# Fitting a minibinder to a mycobacterial sigma subunit

An aspartate sits at the edge of a greasy patch on our target, the RNA polymerase sigma subunit from Mycobacteriaceae. A two-helix, 63-residue minibinder lies across both. Every structure and verdict here is computed, and none comes from a binding measurement.

Target: MPDIVFWVLSDAQLLASYVGGDGSAFEELFRRHHRRLYRVACTLSVNAQDAEDALQEAMISACRGASRFRHDASVLTWLTRILINACTERMRKSLKAQTADIADLADADLDTGGLSGEQDTAVVISRALQRLPVGQRAAVFLVDMHGYSVSQAAAMLGVAEGTIKSRCARGRLSLAAALGYLCPAREV

Starting binder: DDEEFERGLSMLAFYYFQVYQQLKFLEDDDGDEDEEAKEEKEDMKEELKMLKKMMIEAIRENR

Predicted structure:
């Protein structure tokens, strides 16, 4: 099996092998990064099924675009950009086709009576993240969680640096407001 | 300051969410429940508790 050779190849070498006709090389590239890419998709999708669909769409797009990869960024960065764009496009289409269902669920399920345990905290945090417009969520995610610079995030999302700065600022404020619920500090 | 508080809080929230999703994945993929898998799940649960405390403390300190 050529699997042993694939284990030692860099991401760029795997992508080049795929472009050269070895379909198994992309399978290894995807397998190597699948868990990380899946976590990105879950963060930027409304549910697990949508995250799976976005990941599948992104991988198809990556396969089709592999010969056009310009190597001015890492392969992982390139794959992540394709995935984020797929997630963002799916969210935009979902909001157009679907109206208030997701928003009603998020608002209706927020418990003001005080959640208990780790499951309750996870619900609050998940709802706060999902209430962010997907563009804000992606910008804050790239900059604050993954540590990309504003310039890098702008390139990944295909927007101006000023757009990343404003999205991060607005997204951070919205999260701080929503997460204040974890600590009811309106004590005298 | 406010910007550092806001950035730190968002980082903690995303990290909490990622650990929580990973824990759910391990709990749903239960075919083999050995002692190492149980310990890993307990470590993640403790990490979630610590992250929650960190977020709450950050909120309190900013007020």
């Amino acid at each position: 099996m050529p699997d042993i050779v694939f284990w030692v190849l860099s991401d760029a070498q795997l992508l080049a092998s795929y472009v050269g006709g070895d379909g198994s090389a992309f399978e290894e590239l995807f397998r190597r990064h699948h868990r990380r890419l899946y976590r990105v998709a879950c963060t930027l999708s409304v549910n697990a099924q949508d995250a799976e669909d976005a990941l599948q769409e992104a991988m198809i797009s990556a396969c089709r675009g592999a010969s056009r990869f310009r190597h001015d960024a890492s392969v992982l960065t390139w794959l992540t950009r394709i995935l984020i764009n797929a997630c963002t496009e799916r969210m935009r289409k979902s909001l157009k086709a679907q109206t208030a269902d997701i928003a009603d669920l998020a608002d209706a399920d927020l418990d003001t009576g005080g959640l208990s345990g780790e499951q309750d905290t996870a619900v609050v945090i998940s709802r706060a993240l999902q209430r962010l417009p997907v563009g804000q969520r992606a910008a804050v995610f790239l900059v604050d969680m993954h540590g990309y610079s504003v310039s890098q995030a702008a390139a990944m999302l295909g927007v101006a640096e000023g757009t990343i700065k404003s999205r991060c600022a607005r997204g951070r404020l919205s999260l701080a407001a929503a997460l204040g619920y974890l600590c009811p500090a309106r004590e005298v | 300051d406010d910007e550092e508080f806001e950035r730190g809080l968002s980082m903690l929230a995303f990290y909490y969410f990622q650990v929580y999703q990973q824990l759910k994945f391990l709990e749903d993929d239960d075919g083999d429940e050995d002692e190492e898998a149980k310990e890993e799940k307990e470590d993640m649960k403790e990490e979630l508790k610590m992250l929650k405390k960190m977020m709450i403390e950050a909120i309190r300190e900013n007020r």

That aspartate is target D144, which hydrogen-bonds to binder S10. Each variant is built on, and compared with, the best design so far: the working design.

## Variant 1

Would you rate F25→V with I56→V as positive, negative or null for affinity?

Result: Predicted null, and neither swap is kept. Binder position 25 goes from grazing target R35 to grazing Y38. The smaller V56 still rests on target L182 and C183, so little seems to change.

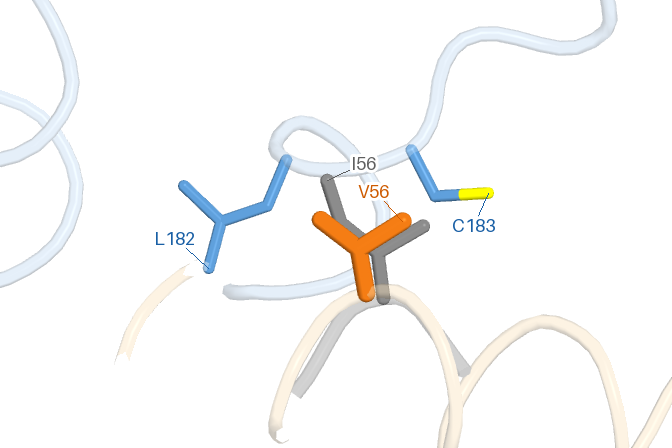
I56→V near target L182 and C183, with the old side chain gray, the new one orange and the target blue. Only one of the repeated predictions is pictured each time, with dashes for its possible hydrogen bonds; only those that persist from model to model count as bonds in the text.

## Variant 2

In your view, are Q18→H, Q22→L, L48→E and I56→A a gain or a loss?

Result: Seemingly a large predicted loss, with no reliable placement of the binder. Previously, Q18 hydrogen-bonded to target T43 and I56 lay against L182 and C183, while Q22 and L48 only brushed target R39 and E118. No single swap can be blamed, and all are dropped.

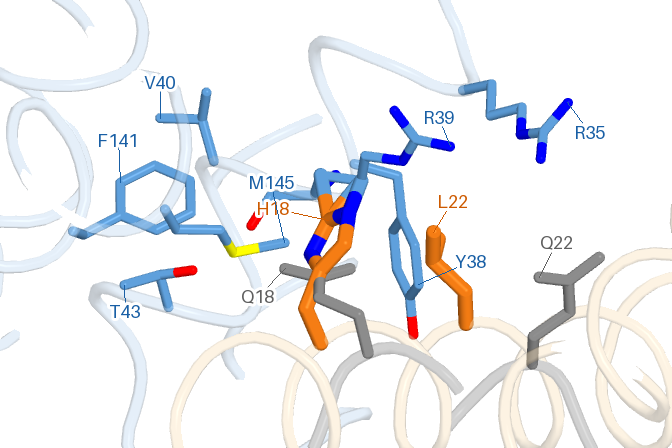
Q18→H and Q22→L with target R35, R39, T43 and M145.

## Variant 3

What happens to binding when the binder carries A13→M and Y15→L?

Result: Predicted binding stays level, so neither is kept. M13 fills out against target I125, L175 and L179, and L15 retains tyrosine's contact with target M145. Binder Q18 loses its hydrogen bond to target T43, perhaps offsetting the added packing.

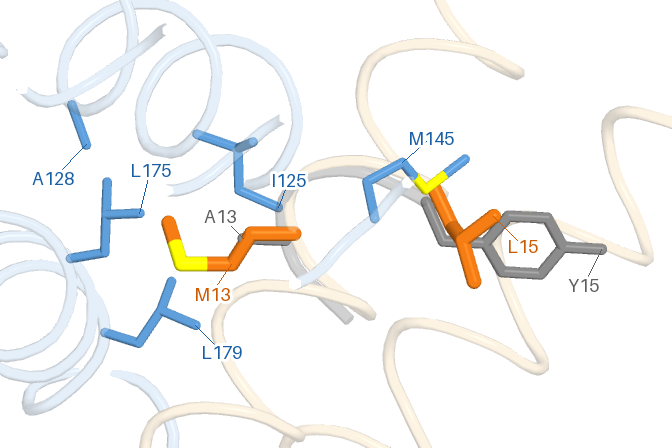
A13→M and Y15→L with target I125, M145, L175 and L179.

## Variant 4

Are Y16→K and F17→M predicted to strengthen or weaken binding?

Result: Predicted to weaken it greatly; no trustworthy pose emerges, and both are discarded. Y16 hydrogen-bonded to target E118 and covered T121, A122 and I125, while F17 met target T43, S126 and L129. Flexible chains may replace these broad rings poorly.

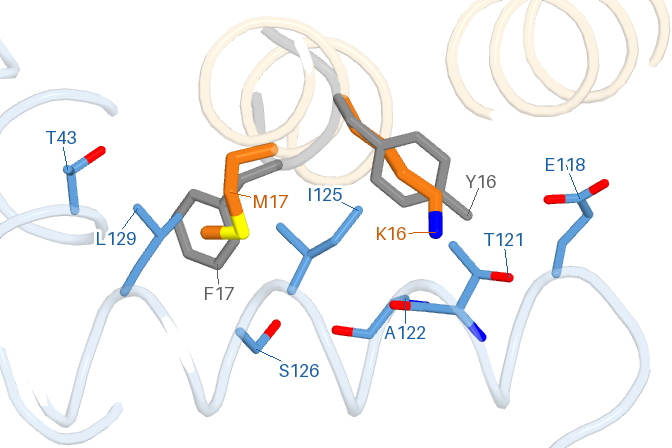
Y16→K and F17→M laid onto the earlier pose, near target E118, A122, I125 and L129.

## Variant 5

Would F14→L with R63→Q count as affinity maturation?

Result: Yes, predicted affinity rises, and this becomes the working design. L14 keeps target L129, V140, F141 and M145 but releases T43 and R137. Q63 preserves the hydrogen bond to target C183's backbone without placing a positive charge near R186. The pose shifts, bringing binder A13 and F17 onto target I125. Better seating, less repulsion or both could explain the gain.

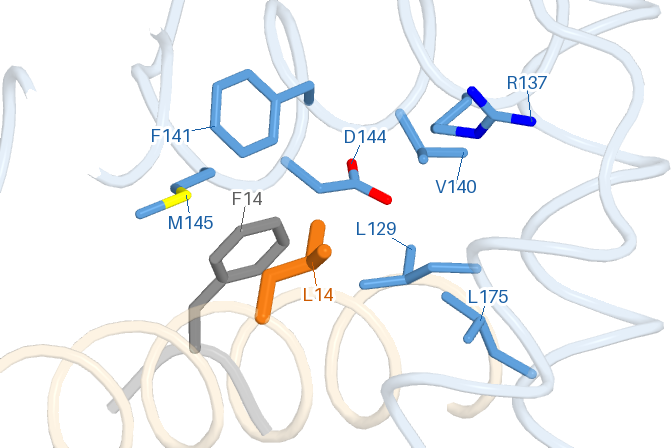
F14→L among target L129, V140, F141 and M145.

## Variant 6

Are L9→K, F17→Y, L26→V and K49→D positive, negative or null for affinity?

Result: Strongly negative in the prediction, so none stays. K9 keeps target A176 but loses L179. Y17 retains target I125, S126 and L129, though its hydroxyl may be unwelcome on this mostly nonpolar surface. V26 and D49 make no lasting contact, and binder K52 loses its hydrogen bond to target G117's backbone.

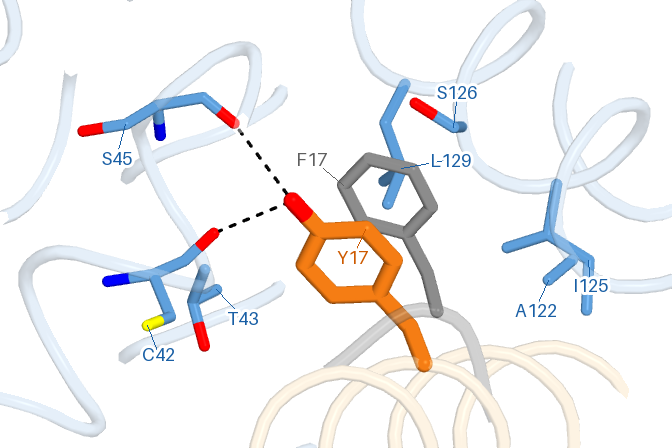
F17→Y beside target I125, S126 and L129.

## Variant 7

Would you call S10→T, Q22→N, E40→A and M44→Y a gain or a loss?

Result: Seemingly a loss in predicted binding, and the set is dropped. T10 touches target L175 but lacks serine's hydrogen bond to D144, while N22 gains one to target R39. Positions 40 and 44 stop brushing target R39. The balance among these changes is unclear.

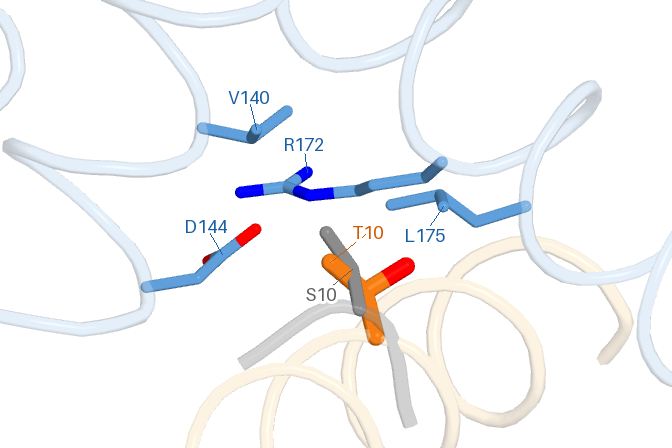
S10→T with target D144, R172 and L175.

## Variant 8

What happens to binding with Y15→R, F17→L, Q22→N and D29→E?

Result: Predicted binding improves, and all four enter the working design. L17 trades target L129 for A122 while keeping I125 and S126. N22 hydrogen-bonds to target R39, where glutamine had merely grazed R36. E29 brushes target R35, and position 15 stays out of steady contact. N22 also appears in variant 7, so it does not guarantee a gain.

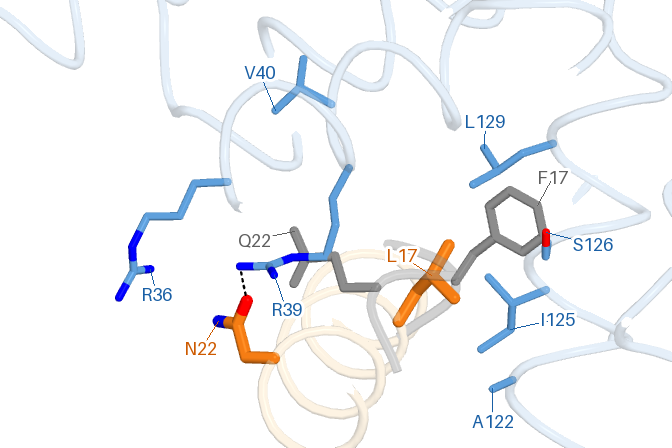
F17→L and Q22→N with target R39, A122, I125 and S126.

## Variant 9

Are L9→Q and I56→M predicted to strengthen or weaken binding?

Result: Neither; predicted binding is about the same, and the working design stands. Q9 lies on target A176 and L179 as leucine did, suggesting this spot tolerates a neutral polar chain. M56 adds target C183 to its L182 contact, but binder K52 loses its hydrogen bond to target T121.

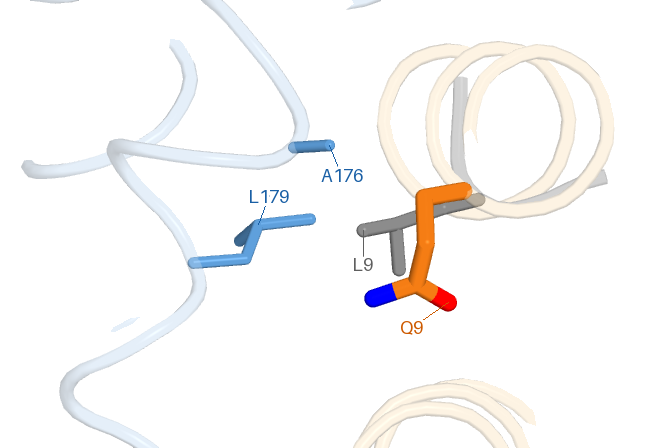
L9→Q against target A176 and L179.

## Variant 10

Would N22→D with F25→D be an affinity-maturing change?

Result: Yes, by prediction, and both join the working design. N22 offered target R39 a hydrogen bond, whereas D22 forms salt bridges with R36 and R39. F25 leaned on target R35 and R39, whereas D25 pairs with their charges. Binder Q21 also gains a hydrogen bond to R39. Acids about a helical turn apart plausibly complement this arginine cluster.

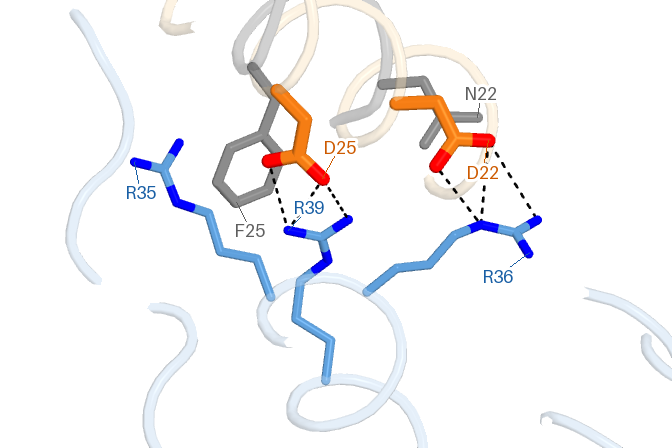
N22→D and F25→D facing target R35, R36 and R39.

## Variant 11

How would you rate S10→T, Q18→D, D22→N and K49→A for affinity?

Result: Predicted null, so none is kept. T10 again forfeits the hydrogen bond to target D144 while touching R172. D18 keeps target M145 but leaves R36, and A49 no longer grazes target E118. N22 replaces salt bridges with hydrogen bonds to target R36 and R39, so its charge may be dispensable while D25 remains.

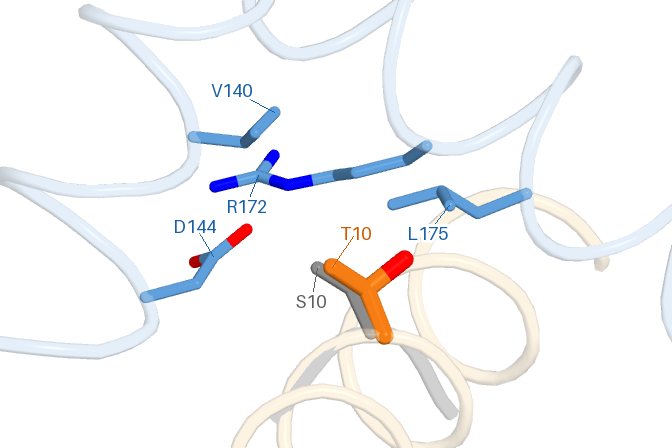
S10→T near target V140, D144 and R172.

## Variant 12

Do you expect a gain or a loss from E6→T, Y20→L, K52→I and I56→V?

Result: Seemingly a loss in predicted binding, and the swaps are set aside. I52 cannot make lysine's hydrogen bonds to target T121 and the G117 backbone. L20 keeps target Q119 and A122 but loses E118. Position 6 moves from target L173 to R172, and position 56 from L182 to C183. The weakened hold around target G117 to T121 is a plausible cause.

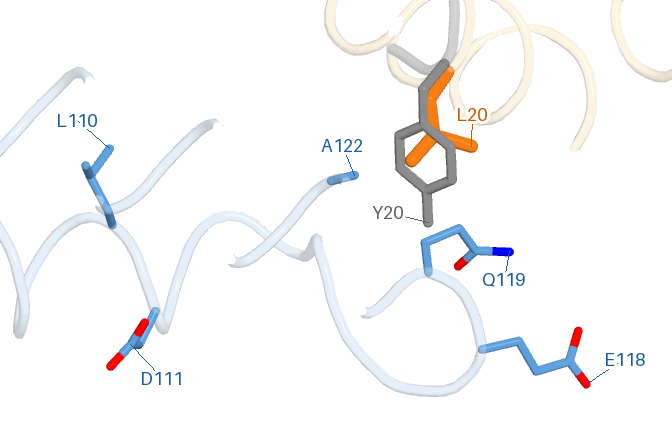
Y20→L with target E118, Q119 and A122.

## Variant 13

What happens to binding when the binder carries D22→Q and R60→P?

Result: Predicted binding deteriorates sharply, and both are dropped. Q22 loses hold of target R36 and R39, and binder Q21 lets go of R39 too. P60 gives up target C183 and may distort the second helix, since proline lacks a backbone hydrogen-bond donor. Either swap could contribute.

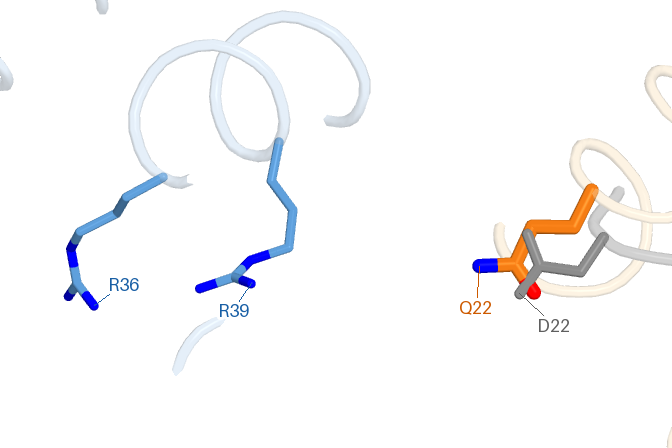
D22→Q near target R36 and R39.

## Variant 14

Are M11→R and Q18→D predicted to strengthen or weaken binding?

Result: Neither; predicted binding holds steady, and the working design is unchanged. Packing contacts gain salt bridges, R11 with target D144 and D18 with target R36. Meanwhile, binder Y16 and L48 lose packing against target E118. That loss, or the cost of stripping water from charges, may cancel the benefit.

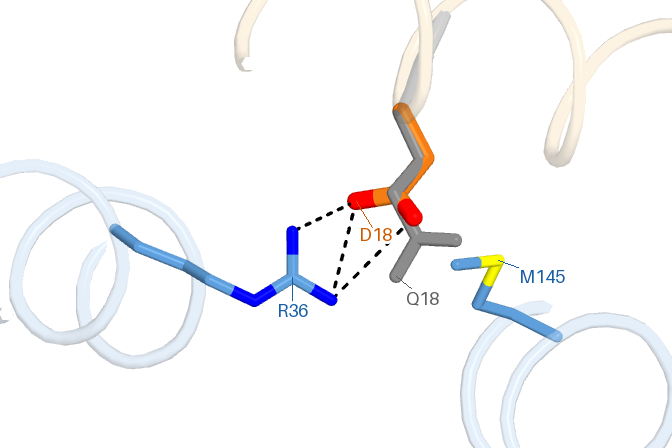
Q18→D between target R36 and M145.

## Variant 15

Would E6→D, L14→F, L17→Q and R60→V mature affinity?

Result: No, predicted affinity erodes, and none is kept. F14 adds contact with target F141, but Q17 loses S126 and sets a polar amide against target A122 and I125, perhaps unfavorably. D6 shifts from target L173 to R172, V60 only skims target C183, and binder Q21 loses its hydrogen bond to target R39.

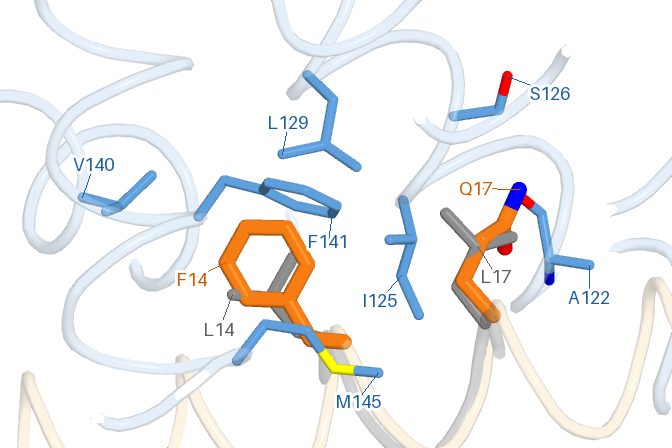
L14→F and L17→Q with target A122, I125, L129, V140 and F141.

## What this target wants

The best design is variant 10, predicted to bind far better than the start and with a confidently modelled interface. It carries F14→L, Y15→R, F17→L, Q22→D, F25→D, D29→E and R63→Q.

Final binder: DDEEFERGLSMLALRYLQVYQDLKDLEDEDGDEDEEAKEEKEDMKEELKMLKKMMIEAIRENQ

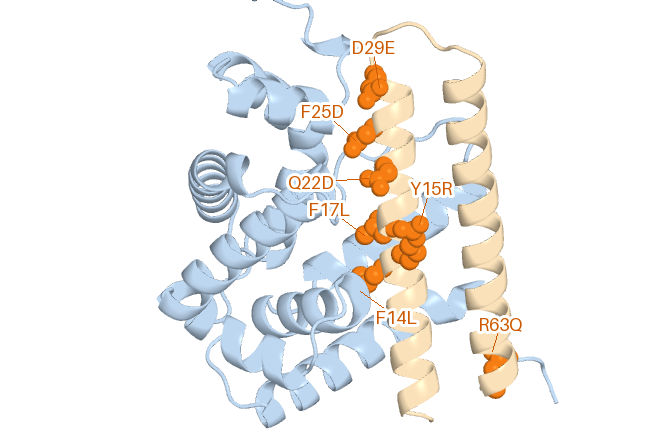
The final complex, with the target pale blue, the binder pale orange and side chains that differ from the start as orange spheres.

The predictions favor a nonpolar center on the binder's first helix: leucine at 14 against target L129, V140 and M145, and leucine at 17 against A122, I125 and S126. Alongside, they favor keeping tyrosines at 16 and 20 over the target's E118 to A122 stretch, with S10 bonded to target D144.

The target's R35, R36 and R39 appear to want short acids at binder positions 22 and 25, though asparagine can serve at 22. On the second helix, the predictions favor K52 for hydrogen bonds to target G117 and T121, and nonpolar residues at 56 and 59 near L182 and C183. A neutral glutamine at 63 avoids repelling target R186.

The models argue against removing Y16 or K52, putting polar groups at 17, or placing proline at 60. These lessons are inferences from grouped swaps, and extra packing or salt bridges do not always raise predicted affinity.